Client: The target is a polyketide cyclase/dehydrase/lipid transport protein from Kribbella.

Target sequence: MAVADVSFARVVPFLTAERAAVVLGVDQANPAGVVVEADPGHRTVGMHGQYWYRGDYSFAEHPGGTLVTYRITNISGQPDALIKVWQRKVLRRQQQDVEAFAAALPEPNQLGWSVR

Starting minibinder: MSKKKKKKKSEEELQEELEARGGVLGLRKLAKAIKEAINEDPEGVSKIVIKVITLDDVYEYELERKR

Co-folded model of the target and the binder:
């Protein structure tokens, strides 16, 4: 508990609205209609556009540490399959960006890479 | 119907791309903050699991500091 609490306390400052805007890259006046939402009680911060895109960061305790989840969901009301076809180039760019993020992480020195 | 979407497509497509990429590009800032937190207090951080869930895939990365 004490070790997990210290690790979680280190990431909690991302849960303020100001910090969330910086992390999500939407820290300015928002003429595009992007909405940034922070919920410190549920330890989440997210953003959404006007059509289909919603991305959410969440922070949770995990055995021995902290779990950070970034989840992209489709809020358009249209089926995911349609969005995947229509937005296939965007999704390929997202995959490339996730892989670049992984390369920027501190070097993994144990197993635990999950490739999917 | 798709011909009219093509004519307006570049403006809306660019906006959606910026929004979708902005969220993922924020992960780079998160990676930097995680590294800084680890460096500032190495004994206080032992394990961080990062999961990224897109419409197509689930990515999972585990960072564990050796003692």
């Amino acid at each position: 508990m004490a070790v997990a609490d210290v690790s979680f306390a280190r990431v909690v400052p991302f849960l303020t609205a100001e910090r969330a805007a910086v992390v999500l890259g939407v820290d300015q006046a928002n003429p595009a209609g992007v909405v940034v939402e922070a919920d410190p009680g549920h330890r989440t911060v997210g953003m959404h556009g006007q059509y289909w895109y919603r991305g959410d960061y969440s922070f949770a305790e995990h055995p021995g540490g902290t779990l950070v989840t970034y989840r992209i969901t489709n809020i358009s009301g249209q089926p995911d399959a349609l969005i995947k076809v229509w937005q296939r180039k965007v999704l390929r760019r997202q995959q490339q960006d996730v892989e670049a993020f992984a390369a920027a992480l501190p070097e993994p020195n144990q197993l635990g890479w999950s490739v999917r | 119907m798709s011909k009219k979407k093509k004519k307006k497509k570049s403006e809306e497509e660019l906006q959606e791309e910026l929004e979708a990429r902005g969220g993922v590009l924020g992960l780079r800032k998160l990676a930097k903050a995680i590294k800084e937190a680890i460096n500032e207090d190495p004994e206080g951080v032992s394990k961080i699991v990062i999961k990224v869930i897109t419409l197509d895939d689930v990515y999972e990365y585990e960072l564990e500091r050796k003692r």

Consultant: All structures and binding outcomes here are predicted by a model, not measured in an assay.

Client: What do G22->L and I34->L do in the binder's first helix?

Consultant: They raise predicted affinity greatly, making this mutant the best design so far. G22 only grazes the target, whereas L22 packs against target V26 and M47. L34 reaches target V11, where isoleucine has no steady contact. Added hydrophobic packing probably helps, though neither substitution can be credited alone.

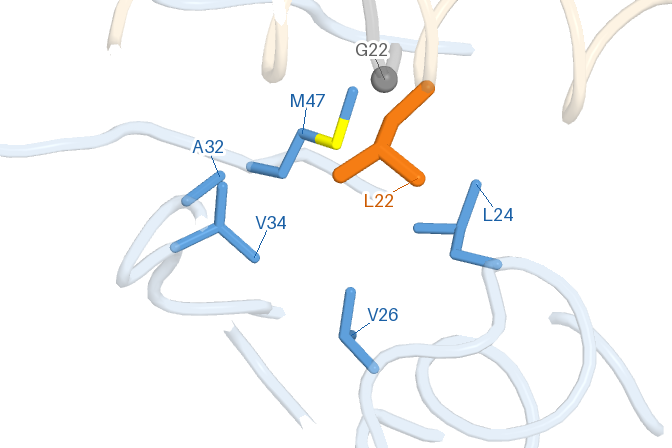
G22->L near target V26 and M47, with the old side chain gray, the new one orange and target residues blue. In every panel, a dashed line is a polar contact in that particular model; the discussion ignores those that don't recur across predictions.

Client: Building on that, what about E12->D, A20->E, L25->E and R65->F?

Consultant: The mutant underperforms badly in silico and is dropped. The shorter D12 loses target Y51, and E20 gives up alanine's packing against target Y53 and Q94. A charge may suit that snug spot poorly.

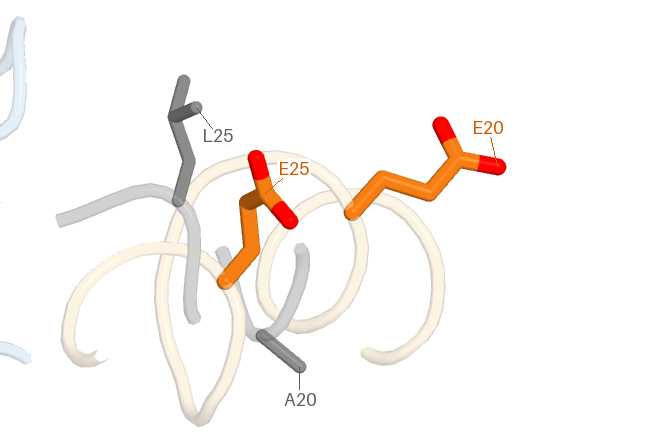
A20->E and L25->E, with no target residue close enough to draw.

Client: And E13->D, L18->D, L25->K and R65->W?

Consultant: Predicted affinity is lower, so these are discarded. D18 loses leucine's hydrophobic contact with target A32. W65 adds target L111, but binder I38 and N39 lose interactions with target W113, perhaps because the bulky ring disturbs that corner.

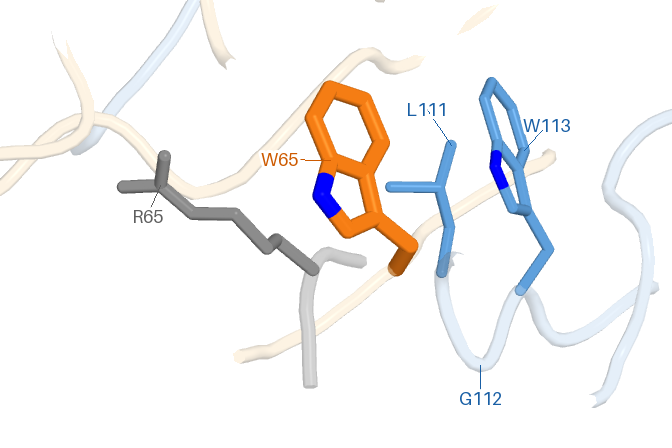
R65->W beside target L111, G112 and W113.

Client: How do E12->V, E16->A, E19->I and L27->Q fare?

Consultant: They make a far poorer predicted binder and are not kept. A16 and I19 still pack, but cannot supply the glutamates' hydrogen bonds to the backbone of target W52 and G49. Polar Q27 loses target F101, part of an aromatic patch that probably prefers leucine.

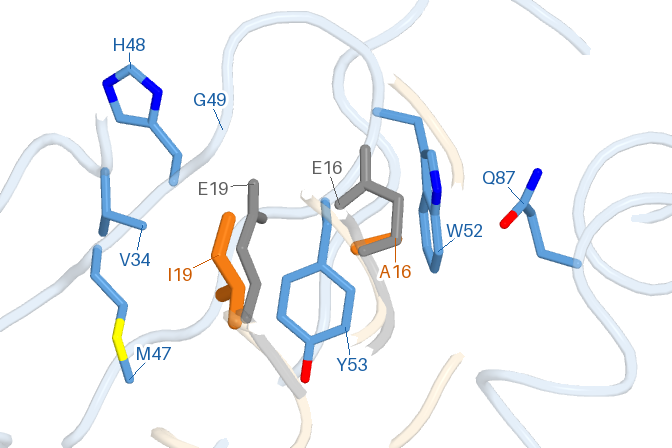
E19->I and E16->A near target G49, W52 and Y53.

Client: What happens with E16->Q, R21->A, A37->V and Y59->W?

Consultant: The set is predicted to be very damaging and is rejected. The binder shifts on the target: Q16 merely brushes target Y51, and A21 cannot make arginine's salt bridge to target D97. The larger V37 and W59 find extra contacts, but may force the move.

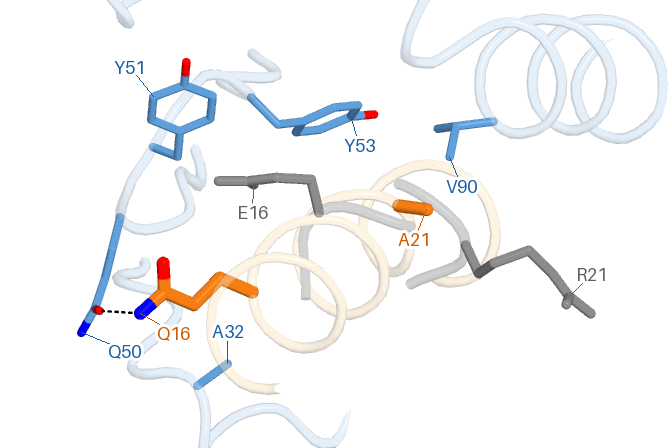
E16->Q and R21->A with target Y51, Y53 and V90.

Client: What about K9->L, E19->Q, L30->I and I48->L?

Consultant: This mutant outperforms in silico and becomes the best design so far. Q19 keeps the hydrogen bond to target G49's backbone, adds one to target Y53's, and packs against target H48. An amide both donates and accepts hydrogen bonds, which plausibly suits exposed backbone. I30 and L48 keep the same partners, and L9 only skims target W86.

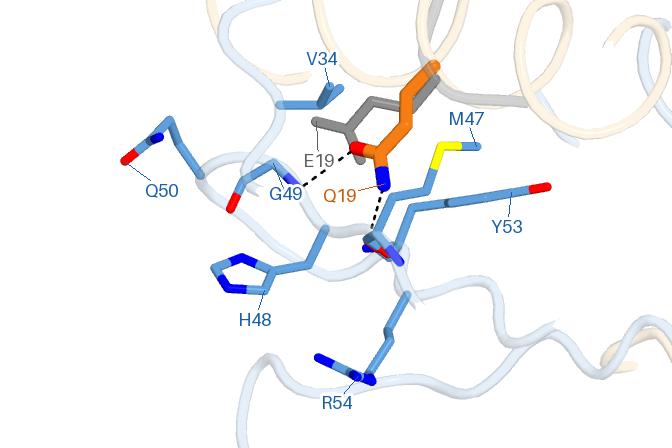
E19->Q among target H48, G49 and Y53.

Client: From that design, what do L27->I, S46->R, R65->E and K66->L do?

Consultant: Predicted affinity falls sharply, so none is retained. I27 loses target Y57, and E65 loses target W113. The backbone pairings of binder 46 with target G64 and binder 66 with target G112 also disappear, suggesting that the strand ends peel away.

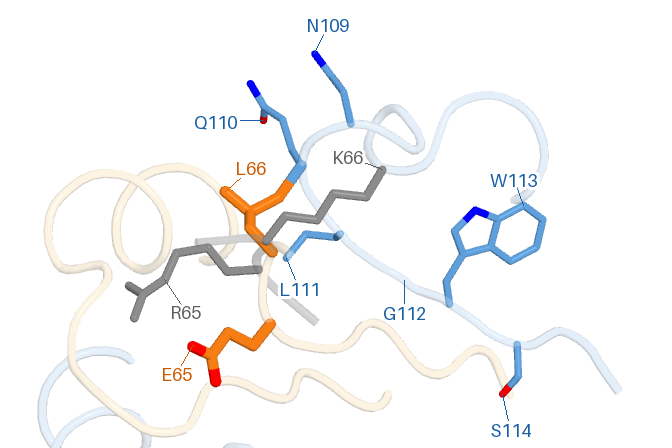
K66->L and R65->E near target G112, W113 and S114.

Client: And E13->S, A20->L, K35->R and V49->R?

Consultant: They are predicted to be tolerated, without a gain, so the best design so far stands. L20 spreads onto target W52, V90 and Q94. R49 keeps the strand pairing and adds a hydrogen bond to target H62. Lost contacts at binder E16 and E17 may offset these additions.

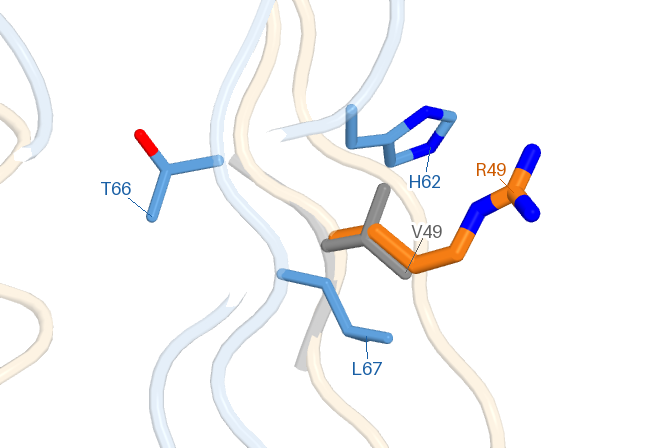
V49->R beside target H62, T66 and L67.

Client: How about I38->V with E64->M?

Consultant: The pair yields a poorer predicted binder and is set aside. M64 keeps the backbone pairing with target S114 but forfeits the salt bridge to target R116. The smaller V38 still meets target W113, while binder N39 and L48 stop packing there. Either loss could matter.

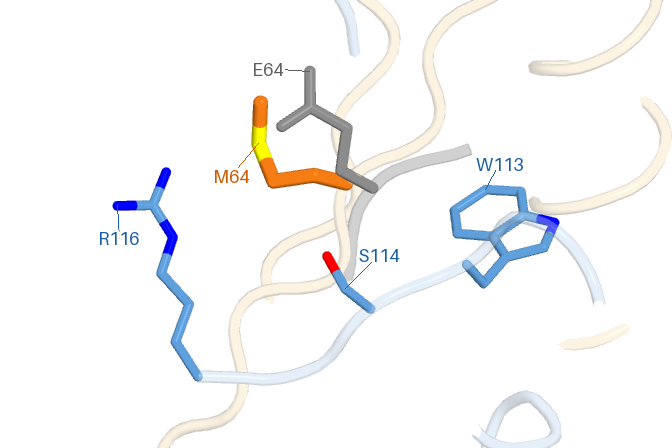
E64->M near target S114 and R116.

Client: What comes of L18->I, L22->F, V24->T and E62->L?

Consultant: The mutant underperforms severely in silico and is abandoned. The model cannot place it reliably, so no new contacts explain the result. V24 normally rests on target D97, V98 and F101, where a hydroxyl might be unwelcome, but that is conjecture.

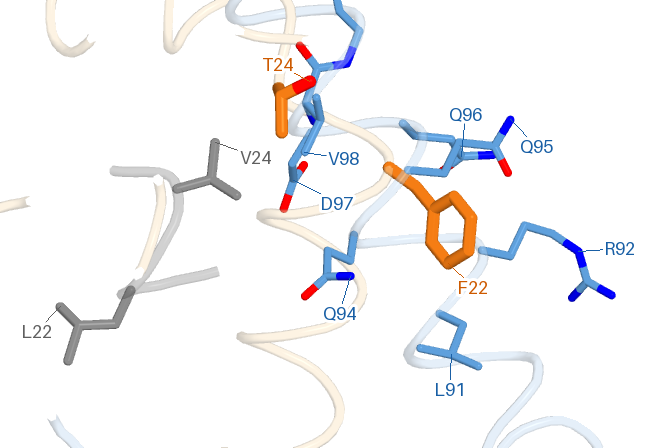
V24->T and L22->F overlaid on the earlier pose, near target Q94, D97 and V98.

Client: And K29->V with K35->R?

Consultant: Predicted affinity is much lower, and both are left out. The binder moves, losing the hydrogen bonds from its lysines to the backbone of target V23 and L105. K35->R also appears in a tolerated mutant, so suspicion leans toward V29, whose side chain cannot hydrogen-bond.

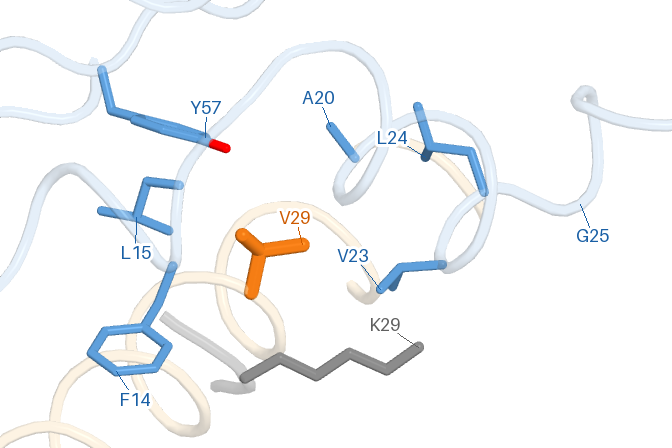
K29->V near target L15, A20 and V23.

Client: What if Q19->E and L22->G restore those starting residues?

Consultant: The reversal is predicted to be damaging, so Q19 and L22 stay. E19 still packs against target Y53 but loses the hydrogen bonds to target G49 and Y53. L22 makes only light contacts in this design, so the clearer loss is at 19, although the effects are not separated.

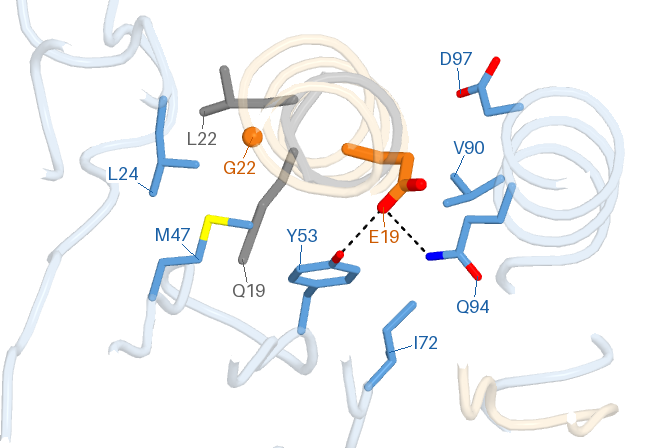
Q19->E and L22->G with target L24, M47 and Y53.

Client: How do E16->K, E17->D, R28->F and S46->D compare?

Consultant: This is a poorer predicted binder, and it goes no further. K16 retains only packing against target Y51, without glutamate's hydrogen bonds. D17 keeps the negative charge but seems too short for the salt bridge to target R93. F28 and D46 gain no partners.

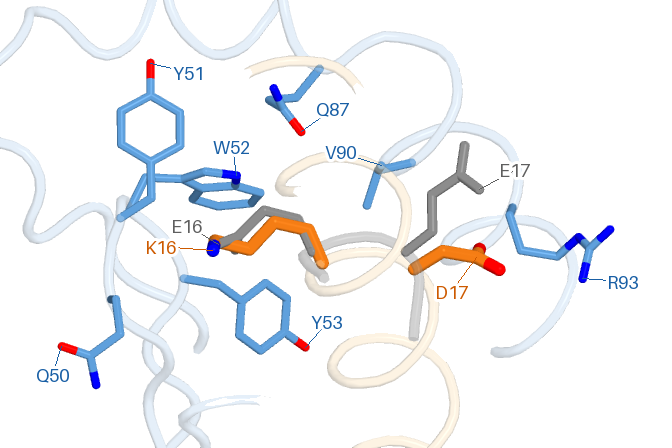
E16->K and E17->D near target Y51, Y53 and R93.

Client: What about E17->F, G26->F, K29->Y and V52->Y?

Consultant: They underperform by a wide margin in silico and are discarded. F26, Y29 and Y52 all gain contacts, with Y52 reaching target Y70, I72 and Q95. However, the binder is displaced, Q19 loses its hydrogen bonds, and F17 cannot form a salt bridge with target R93. The rings probably demand more room than exists.

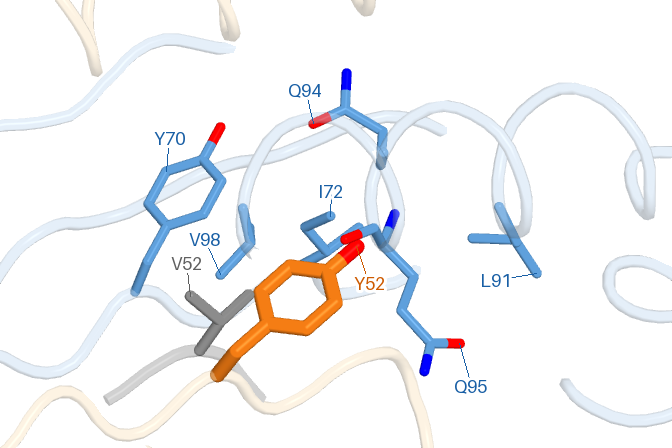
V52->Y among target Y70, I72, Q95 and V98.

Client: And K47->D, I53->M, L55->I and D56->G?

Consultant: Predicted affinity drops, so the best design so far is unchanged. D47 turns a like-charge encounter with target R116 into a salt bridge, and M53 preserves the strand pairing. But I55 loses target T73 and I83, and G56 loses the salt bridge to target K84. Those loop losses seem to outweigh the gain.

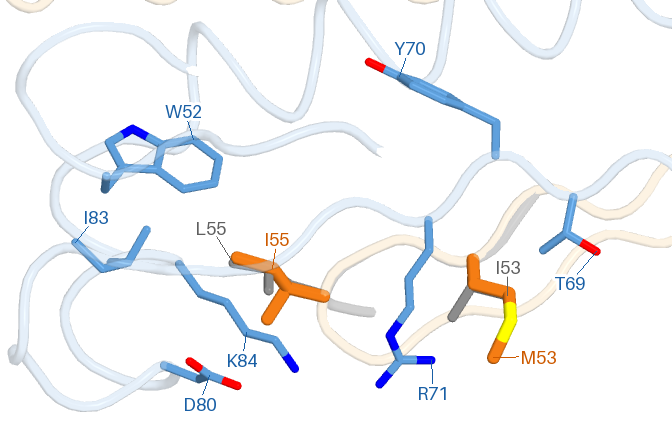
L55->I and I53->M near target R71, I83 and K84.

Client: What do E13->T, E16->L, Y61->M and R65->Q do?

Consultant: Predicted affinity is about level, and they are not adopted. L16 lacks glutamate's hydrogen bonds yet still packs against target Y51, W52 and V90, so filling that space may matter more. M61 adds target F101, and Q65 keeps target W113.

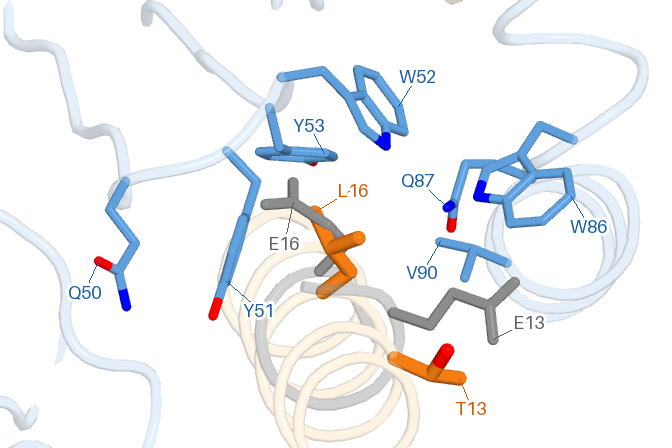
E16->L and E13->T near target Y51, W52 and V90.

Client: And L27->F with L63->I?

Consultant: This is a much poorer predicted binder and is not carried forward. F27 trades packing against target Y57 for target Q94, D97 and V98, while I63 loses target V115. Glutamine, isoleucine and phenylalanine at 27 all accompany large predicted losses, suggesting leucine's shape matters, though each comes with other substitutions.

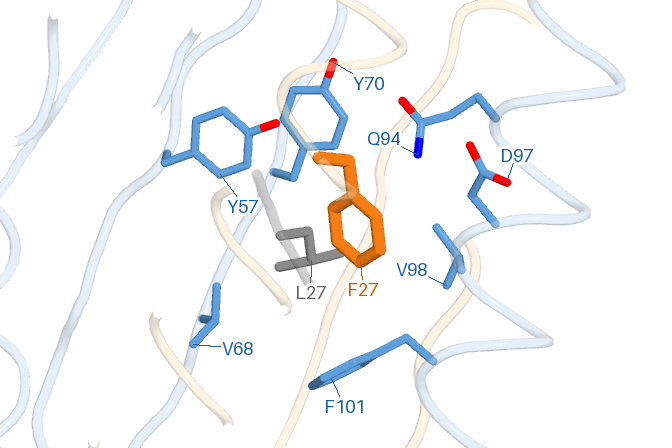
L27->F among target Y57, Y70, V98 and F101.

Client: Which design is best overall?

Consultant: The one carrying K9->L, E19->Q, G22->L, L30->I, I34->L and I48->L. It far outperforms the start in silico, with a confidently predicted interface.

Final sequence: MSKKKKKKLSEEELQEELQARLGVLGLRKIAKALKEAINEDPEGVSKLVIKVITLDDVYEYELERKR

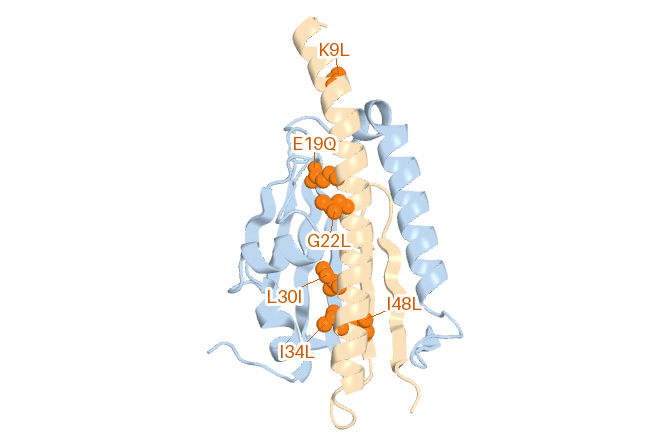
The final complex, with the target pale blue, the binder pale orange and side chains that differ from the start as orange spheres.

Client: What does this target want from a binder?

Consultant: The predictions favor a helix with medium-sized hydrophobic side chains: L27 against target Y57, Y70 and F101, I30 against target F14, and L34 against target V11. They favor glutamine at binder 19 and lysine at 29 for hydrogen bonds to target backbone, and glutamate or leucine at 16 against target Y51 and W52.

The binder's strands pair with target G64 to I72 and G112 to R116, while binder I38, L48 and L63 gather around target W113, and L55 meets target I83. Acidic residues at binder 17, 56 and 64 complement target R93, K84 and R116.

The predictions disfavor crowding the interface with aromatic rings, putting acids at binder 18 or 20, replacing L27 and removing those salt bridges. Because substitutions come in groups, each preference remains an inference.